# Side-chain changes in a minibinder against a fungal cupin

The target is a cupin type-2 domain-containing protein from Leotiomycetes: MDQYKRYLTSLDPSGKSIITPDTSLYLRPLANGTVARAYALSSIPANITNDTDLRAFRSTDTAQNEASYAGLDTALPNGVVMTYFELGPGAETVLHRTLSVDFSILIEGKLEMILDGGEKVQLKVGDSVIQRATMHKWRNLSKDKPVRLIGILCACKPVNIGGRLMQEEWVEGS

The starting design is a 69-residue minibinder: MTPEERREALSRLSDLIPEIIRRARNGEDVSETAAQIAAVLKKLPFRTQFSVMLFLSPELVDAVMKAAR

The predicted pose of the binder on its target:
């Protein structure tokens, strides 16, 4: 994953477009892969005045800045998180739900999505999944190569189905 | 939870998560580190607990959940 570049742009004092120096992803090793927060916004519409969003992202103080590059949350309650995910050979997640609309794009490898109702989809590079607060898991179909996807998780309003409020959760043992 | 308490909890997690991963990779006992992670996680919002657990291996999730009980 360290081969991927993430460019950030800004406006200089004259209003000209420039590239800022932060191009590297901050990689976090996981037991079964790697994750990198590429960017995050604590609110939508975003506030970019005086580089407010960029200052929050660059901050190492994750307690004051939920959008920090070092932040742990895969989703924010009022904002957006863009994340690079890598699952190692043969790895899979548990079934899980976030209260978000997720734009998931396969960029490398072979990936299977499994829904809690038992439906399965095998993805090729370039395929995408729009998760709308759905309970799902990811499975790497390769036993010798990693799989990599970009997830952009956008906060959504509370979801009520038949009088039940859907919760962020995972299914133990799945 | 106060902002200071949250900062301390997040700082502890930033140390503990790499530690439990390293111990697991080396075949070392993870039970004490799992208990420390469980104790810190319960002070944090559920969304943070969820995010941490999502990226642990099933074995480490089991260890942390066992320690939380």
């Amino acid at each position: 994953m360290d081969q991927y570049k993430r460019y950030l742009t800004s406006l200089d004092p004259s209003g000209k477009s420039i590239i800022t120096p932060d191009t590297s992803l901050y990689l976090r090793p996981l037991a079964n892969g790697t994750v990198a927060r590429a960017y995050a916004l604590s609110s939508i519409p975003a506030n970019i005045t005086n580089d407010t969003d960029l200052r929050a992202f660059r901050s190492t103080d994750t307690a004051q800045n939920e959008a920090s590059y070092a932040g742990l949350d895969t989703a924010l309650p009022n904002g957006v998180v863009m994340t690079y995910f890598e699952l190692g050979p043969g790895a899979e997640t548990v079934l899980h739900r976030t209260l978000s609309v997720d734009f998931s794009i396969l960029i490398e490898g072979k990936l299977e999505m499994i829904l809690d109702g038992g439906e399965k989809v095998q993805l090729k590079v370039g395929d995408s999944v729009i998760q709308r607060a759905t309970m799902h898991k990811w499975r790497n179909l390769s036993k010798d190569k990693p799989v990599r996807l970009i997830g952009i998780l956008c906060a959504c309003k509370p979801v009520n189905i038949g009088g039940r409020l859907m919760q962020e959760e995972w299914v133990e043992g799945s | 939870m106060t902002p200071e308490e949250r900062r301390e909890a997040l700082s502890r997690l930033s140390d503990l998560i790499p530690e439990i991963i390293r111990r697991a990779r080396n075949g070392e006992d993870v039970s004490e580190t799992a208990a420390q992670i469980a104790a810190v996680l319960k002070k944090l919002p559920f969304r943070t607990q969820f995010s941490v657990m999502l990226f642990l291996s099933p074995e480490l999730v089991d260890a942390v959940m066992k320690a939380a009980r």

The site is mostly loops. On the target, L30 and V35 form a hydrophobic patch on strands, while loops present D61 to A63, L72 to P77, H96 to T98, and an acidic stretch where E168, E169 and E172 flank W170. The binder meets these chiefly with helices 1 and 3. All structures and binding outcomes here are computational estimates, and none has been measured.

Each trial alters the parent sequence, meaning the best design so far. Below, target residues are always marked as such, and all others belong to the binder.

## L10->I/F55->M/M65->Y

Is L10->I/F55->M/M65->Y worth making? Not for binding, where no change is expected. The parent sequence stays.

F55 in helix 3 rests against target L30, V35, T74 and F85. Methionine keeps only target L30 but adds a backbone hydrogen bond with target A31. I10 loses the contact with target A63, while Y65 settles against target W170 and E172, which M65 only grazes. Gains and losses may cancel.

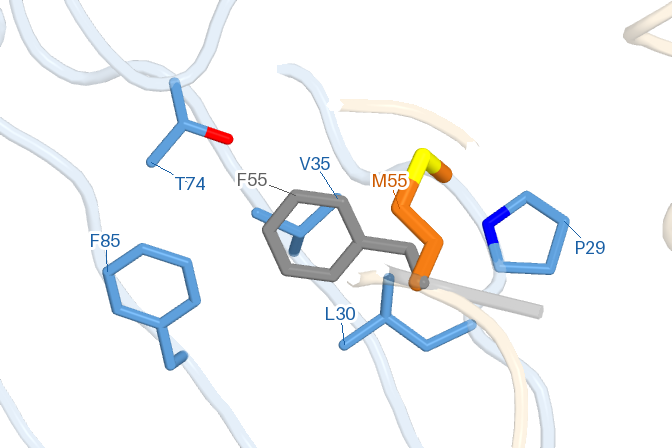
F55->M near target L30, V35, T74 and F85, with the old side chain gray, the new one orange and target residues blue. Each close-up shows one of several predicted models, with close polar atoms joined by dashes; the text counts only contacts that most of the models share.

## R6->F/S51->R/D62->L

Would I regret ordering R6->F/S51->R/D62->L? Probably, since predicted binding gets worse. The changes are dropped.

The variant cannot be placed reliably on the target, so only the old contacts offer clues. S51 lies against target D73 and hydrogen-bonds to target T74, and arginine may be too large there. Losing the hydrogen bond from R6 to the backbone of target A63 could also matter, as could replacing D62.

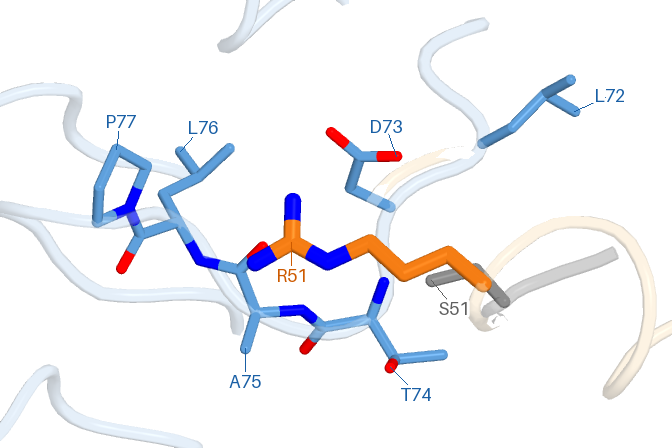
S51->R near target D73, T74 and A75, with the variant laid onto the parent's pose.

## R6->Y/S57->M/D62->W

What happens to binding with R6->Y/S57->M/D62->W? It is predicted to go down, so the parent sequence stands.

In the parent, R6 contacts target A63, loop residue S57 skims target A31 and N32, and D62 sits near the like-charged target E172. Removing that repulsion might seem helpful, but any benefit is outweighed. Without a dependable pose, the loss cannot be traced to one change.

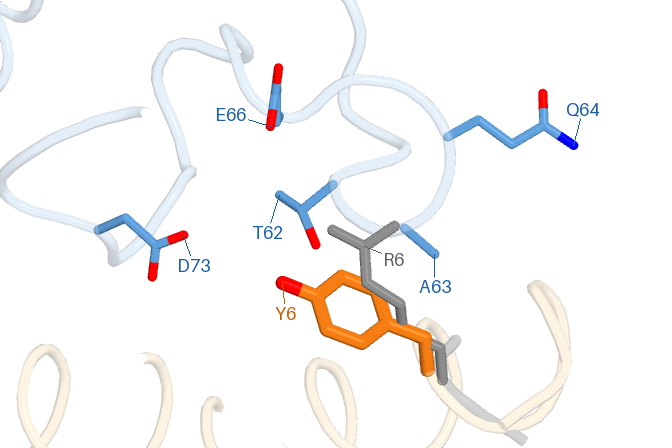
R6->Y near target T62, A63 and Q64, with the variant laid onto the parent's pose.

## I21->Y/M53->F

Can I order I21->Y/M53->F without worrying about binding? No, predicted binding drops, and neither change is kept.

I21 in helix 1 leans on target L30, and M53 in helix 3 on target W170. Both become rigid aromatics, which may not fit spaces that suit aliphatic side chains. The variant's placement is too uncertain to confirm this.

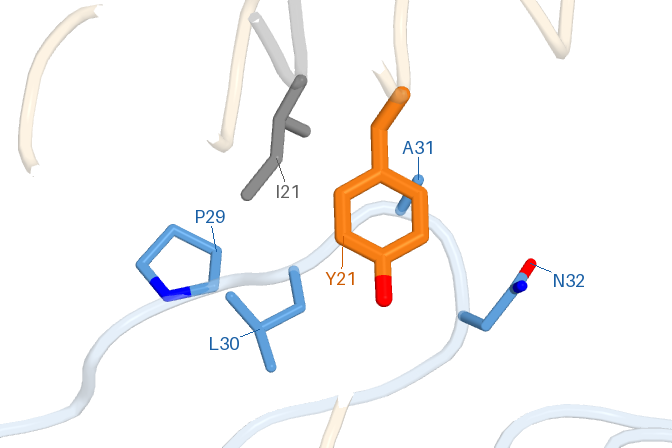
I21->Y beside target P29, L30, A31 and N32.

## L10->Y/L13->M/L60->I

Is L10->Y/L13->M/L60->I a stronger binder, a weaker one or no different? No different, by prediction, so the parent sequence remains.

Y10 keeps target A63 and adds target T62, M13 covers target L72 as leucine does, and position 60 still only brushes target A31. Elsewhere, F46 loses contact with target W170. These helix 1 positions appear to accept other sizeable, largely nonpolar side chains.

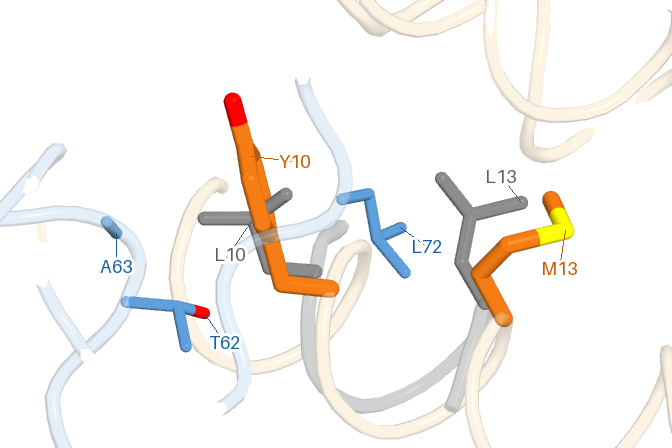
L10->Y and L13->M beside target T62, A63 and L72.

## L10->I/R25->K

Is there anything to gain from L10->I/R25->K? Not in binding, which is expected to stay level. Neither change carries forward.

Position 10 trades target A63 for target L72. The shorter lysine loses the hydrogen bond from R25 to the backbone of target L30, while F50 picks up target R97. That bond seems either dispensable or compensated.

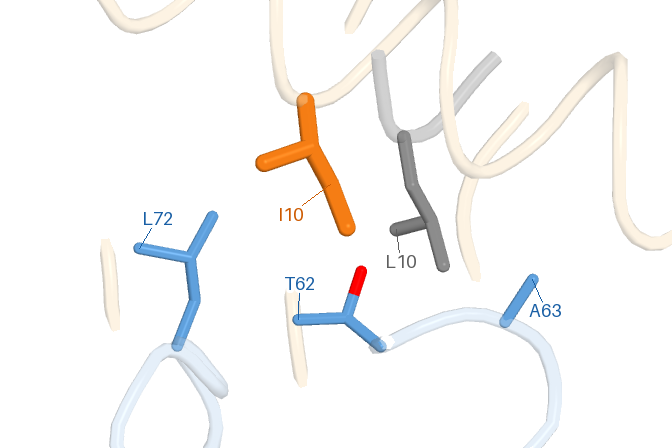
L10->I beside target T62, A63 and L72.

## R69->K

Is R69->K an order I would regret? Not really, as modelled binding is about unchanged. The parent sequence keeps arginine.

R69, the binder's last residue, forms a salt bridge with target E172. Lysine retains the charge but finds no lasting partner, suggesting that this bridge at the chain's end contributes little.

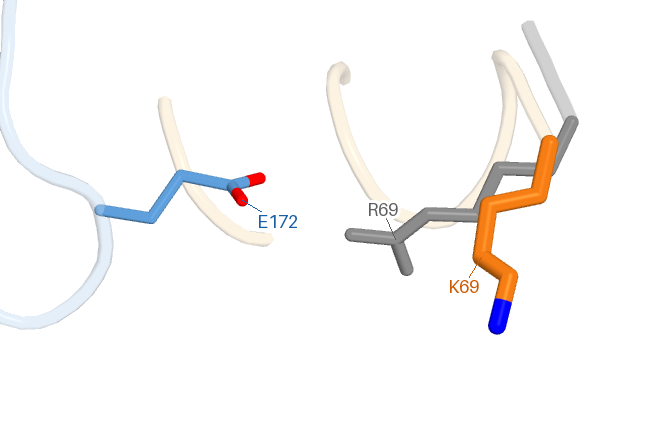
R69->K near target E172.

## F50->R

What does F50->R do to binding? Predicted binding rises sharply, and the variant becomes the parent sequence.

F50 in helix 3 lies against target H96, T98 and W170. Arginine still packs against target T98 and W170, adds target E169, hydrogen-bonds to target T74 and T98, and forms a salt bridge with target E168. Its long stem apparently does much of the ring's job while its charged tip satisfies polar groups that phenylalanine cannot.

Elsewhere, Q49 meets target W170, P58 meets target E92, and F55 gains a backbone hydrogen bond with target A31. As the only change, arginine earns the credit.

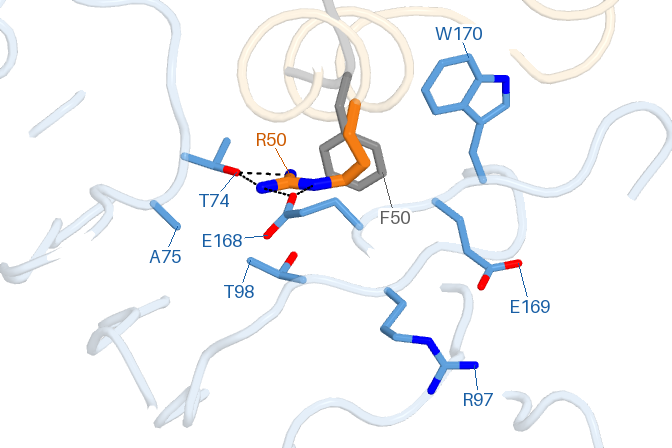
F50->R among target T74, T98, E168, E169 and W170.

## R50->F/L56->V

Can I order R50->F/L56->V and count on keeping binding? No, a steep drop is predicted, and the parent sequence is retained.

Phenylalanine gives up arginine's hydrogen bonds and salt bridge and rests only on target H96. L13 also loses target L72, and F55 its backbone bond with target A31. Loop position 56 hardly reaches the target either way, so this trial and the previous one together point to position 50.

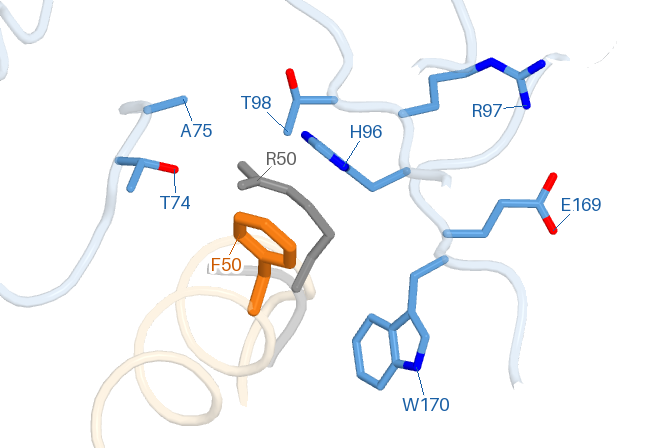
R50->F among target T74, H96, T98 and W170.

## F55->Y/S57->D/P58->M

Where does F55->Y/S57->D/P58->M belong: stronger, weaker or unchanged? Stronger, as computed. All three changes enter the parent sequence.

Y55 preserves the ring's contacts with target L30 and V35 and the backbone bond with target A31. It adds packing against target L72 and hydrogen bonds to that residue's backbone and to target R28, so a hydroxyl plausibly suits the polar rim of this patch.

D57 now sits against target A31, and position 58 in helix 4 leaves target E92, T93 and V94 for target S174. I17 gains target L72 and R25 bonds to the backbone of target L30, while L54 loses target T93 and D62 its bond to target G173. No single change can be credited.

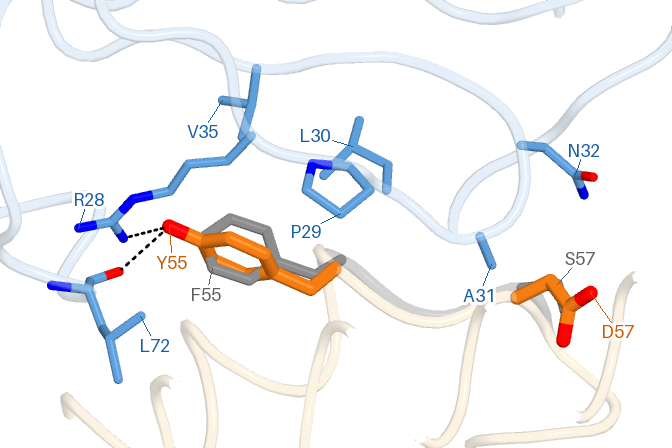
F55->Y and S57->D near target R28, L30, A31, V35 and L72.

## P3->I/F46->L

Is P3->I/F46->L worth a try? Probably, yes. A gain in binding is predicted, and both changes join the parent sequence.

P3 has no stable contact, whereas I3 reaches target A63 and extends the nonpolar face of helix 1. L46 touches target E168 and W170 just as phenylalanine does. R50 gains packing against target H96 and E168, and D62 regains its bond to the backbone of target G173. The smaller leucine may let R50 settle in, but the benefit could equally come from I3.

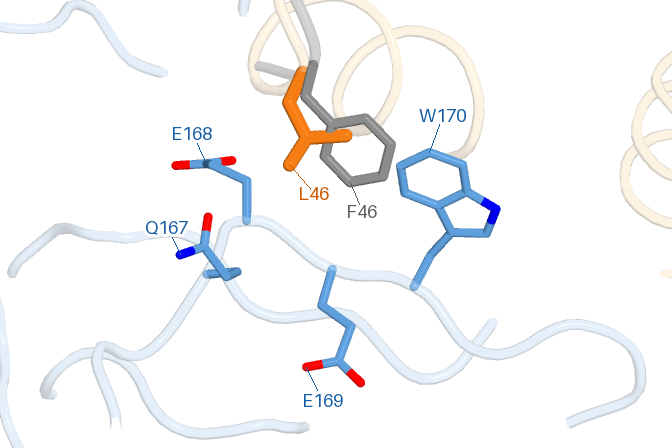
F46->L beside target Q167, E168, E169 and W170.

## T48->R/M53->I/D62->Q

Would I be sorry to have ordered T48->R/M53->I/D62->Q? Probably, because predicted binding gets far worse. The changes are discarded.

In the parent, T48 hydrogen-bonds to target D73, M53 lies on target W170, and D62 bonds to target G173. Arginine near an aspartate sounds attractive, but it may not fit where threonine does, and branched isoleucine may lack methionine's reach. No trustworthy pose is available to test either idea.

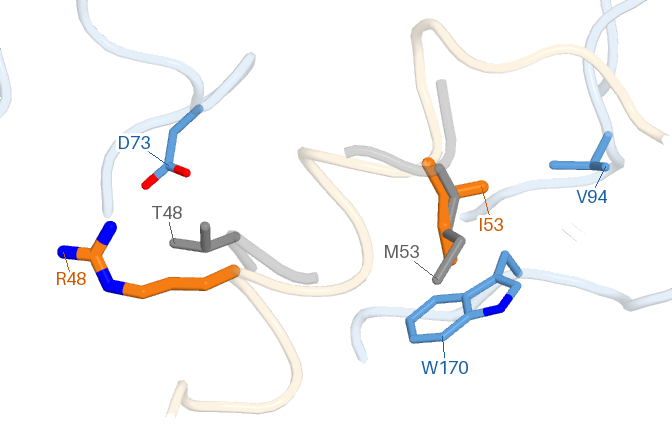
T48->R and M53->I near target D73, V94 and W170, with the variant laid onto the parent's pose.

## S51->N

How does binding respond to S51->N? It is predicted to fall a long way, so serine stays.

S51 tucks against target D73 and hydrogen-bonds to both the backbone and side chain of target T74. Asparagine is also polar, yet this change alone leaves the binder without a well-defined placement. The position probably needs serine's small size and hydroxyl geometry, which also fits the earlier loss involving S51->R.

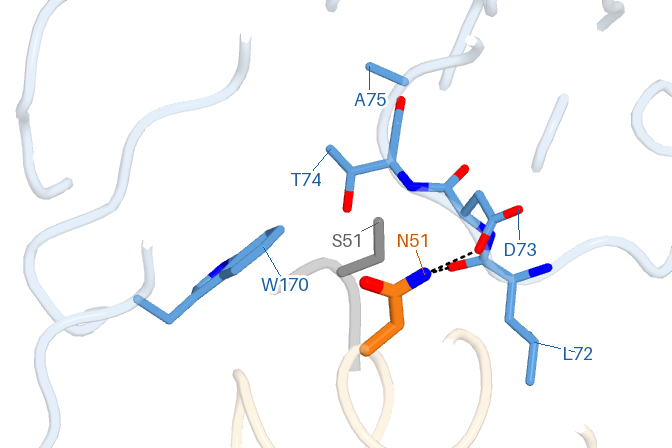
S51->N near target L72, D73, T74 and A75.

## D62->E

Is D62->E safe to order, as far as binding goes? Yes, binding is expected to hold steady, though the parent sequence keeps aspartate.

Glutamate remains close to the like-charged target E172 and loses the hydrogen bond to the backbone of target G173. That bond therefore seems to matter little.

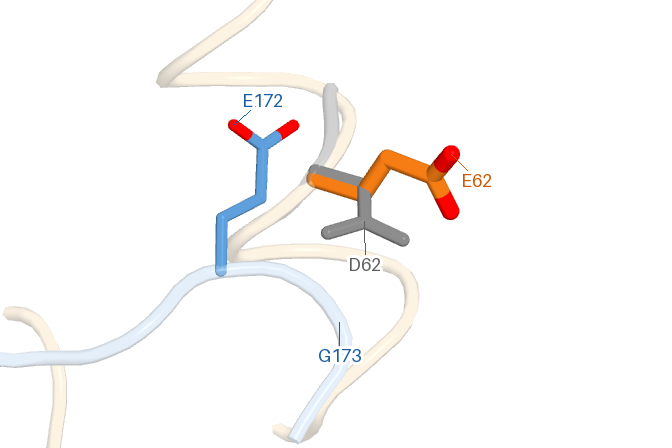
D62->E beside target E172 and G173.

## R6->K/R22->E/E32->A

Does R6->K/R22->E/E32->A sort as stronger, weaker or unchanged? Unchanged, in the prediction, and the parent sequence stays as it is.

Lysine lies against target A63 as arginine does, probably because both have long aliphatic stems. Positions 22 and 32, in helices 1 and 2, have no persistent target contact before or after, which may explain why their charges can change.

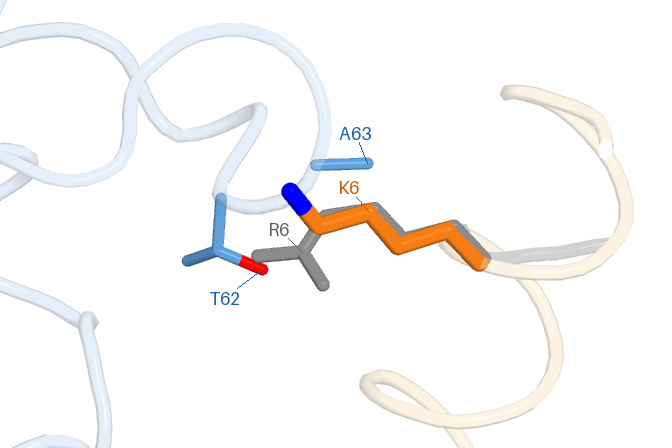
R6->K beside target T62 and A63.

## R6->T/L10->A

Is R6->T/L10->A worth ordering? Probably not, as binding is predicted to fall greatly. Neither change is adopted.

T6 still touches target A63, but where L10 covers target T62 and A63, alanine only grazes the former. L46 also loses target E168. Since variants with isoleucine or tyrosine at position 10 hold level, lost bulk is a plausible cause, though threonine may share the blame.

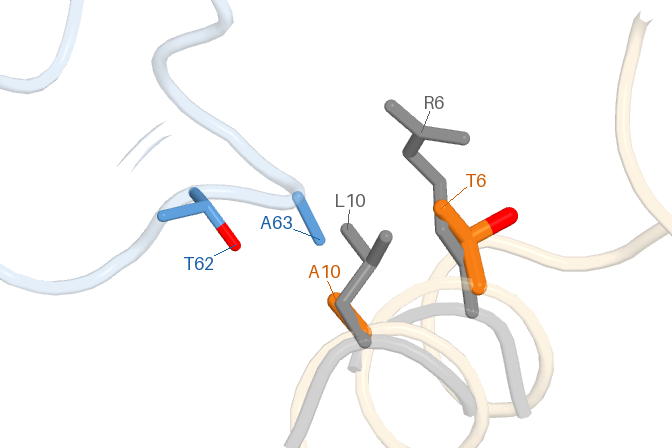
L10->A and R6->T beside target T62 and A63.

## What this target wants

The best design overall is: MTIEERREALSRLSDLIPEIIRRARNGEDVSETAAQIAAVLKKLPLRTQRSVMLYLDMELVDAVMKAAR

It carries P3->I/F46->L/F50->R/F55->Y/S57->D/P58->M and is predicted to bind far better than the starting design, with a confidently modelled interface.

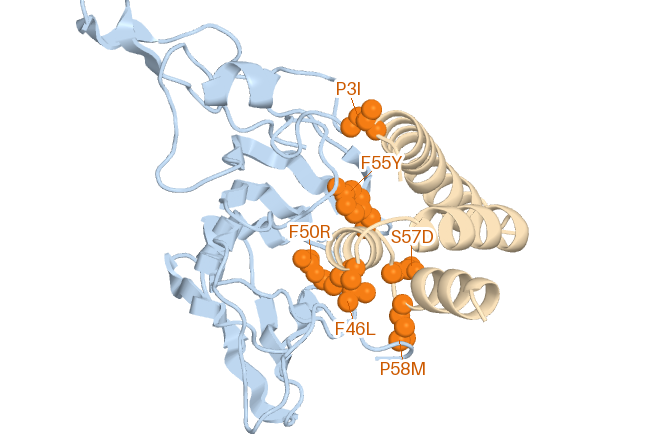
The whole final complex, with the target pale blue, the binder pale orange and side chains that differ from the start as orange spheres.

The predictions favor an interface centered on helix 3. The clearest preferences, each isolated by a single change, are arginine at 50, reaching target T74, T98 and E168, and serine at 51 against target D73 and T74. Combined changes give more tentative support to tyrosine at 55 on the target's L30 and V35 patch, leucine at 46, threonine at 48 and methionine at 53 on target W170. Along helix 1, they favor substantial side chains around target A63: isoleucine at 3, arginine or lysine at 6, and leucine or something comparably bulky at 10.

The predictions argue against phenylalanine at 50 and anything larger than serine at 51. Shrinking positions 6 and 10 together, placing aromatics at 6 or 21, replacing M53 and removing the acid at 62 all appear only in losing combinations, so they call for caution. The peripheral bonds made by R25 and R69 appear to matter much less than the fit of helix 3.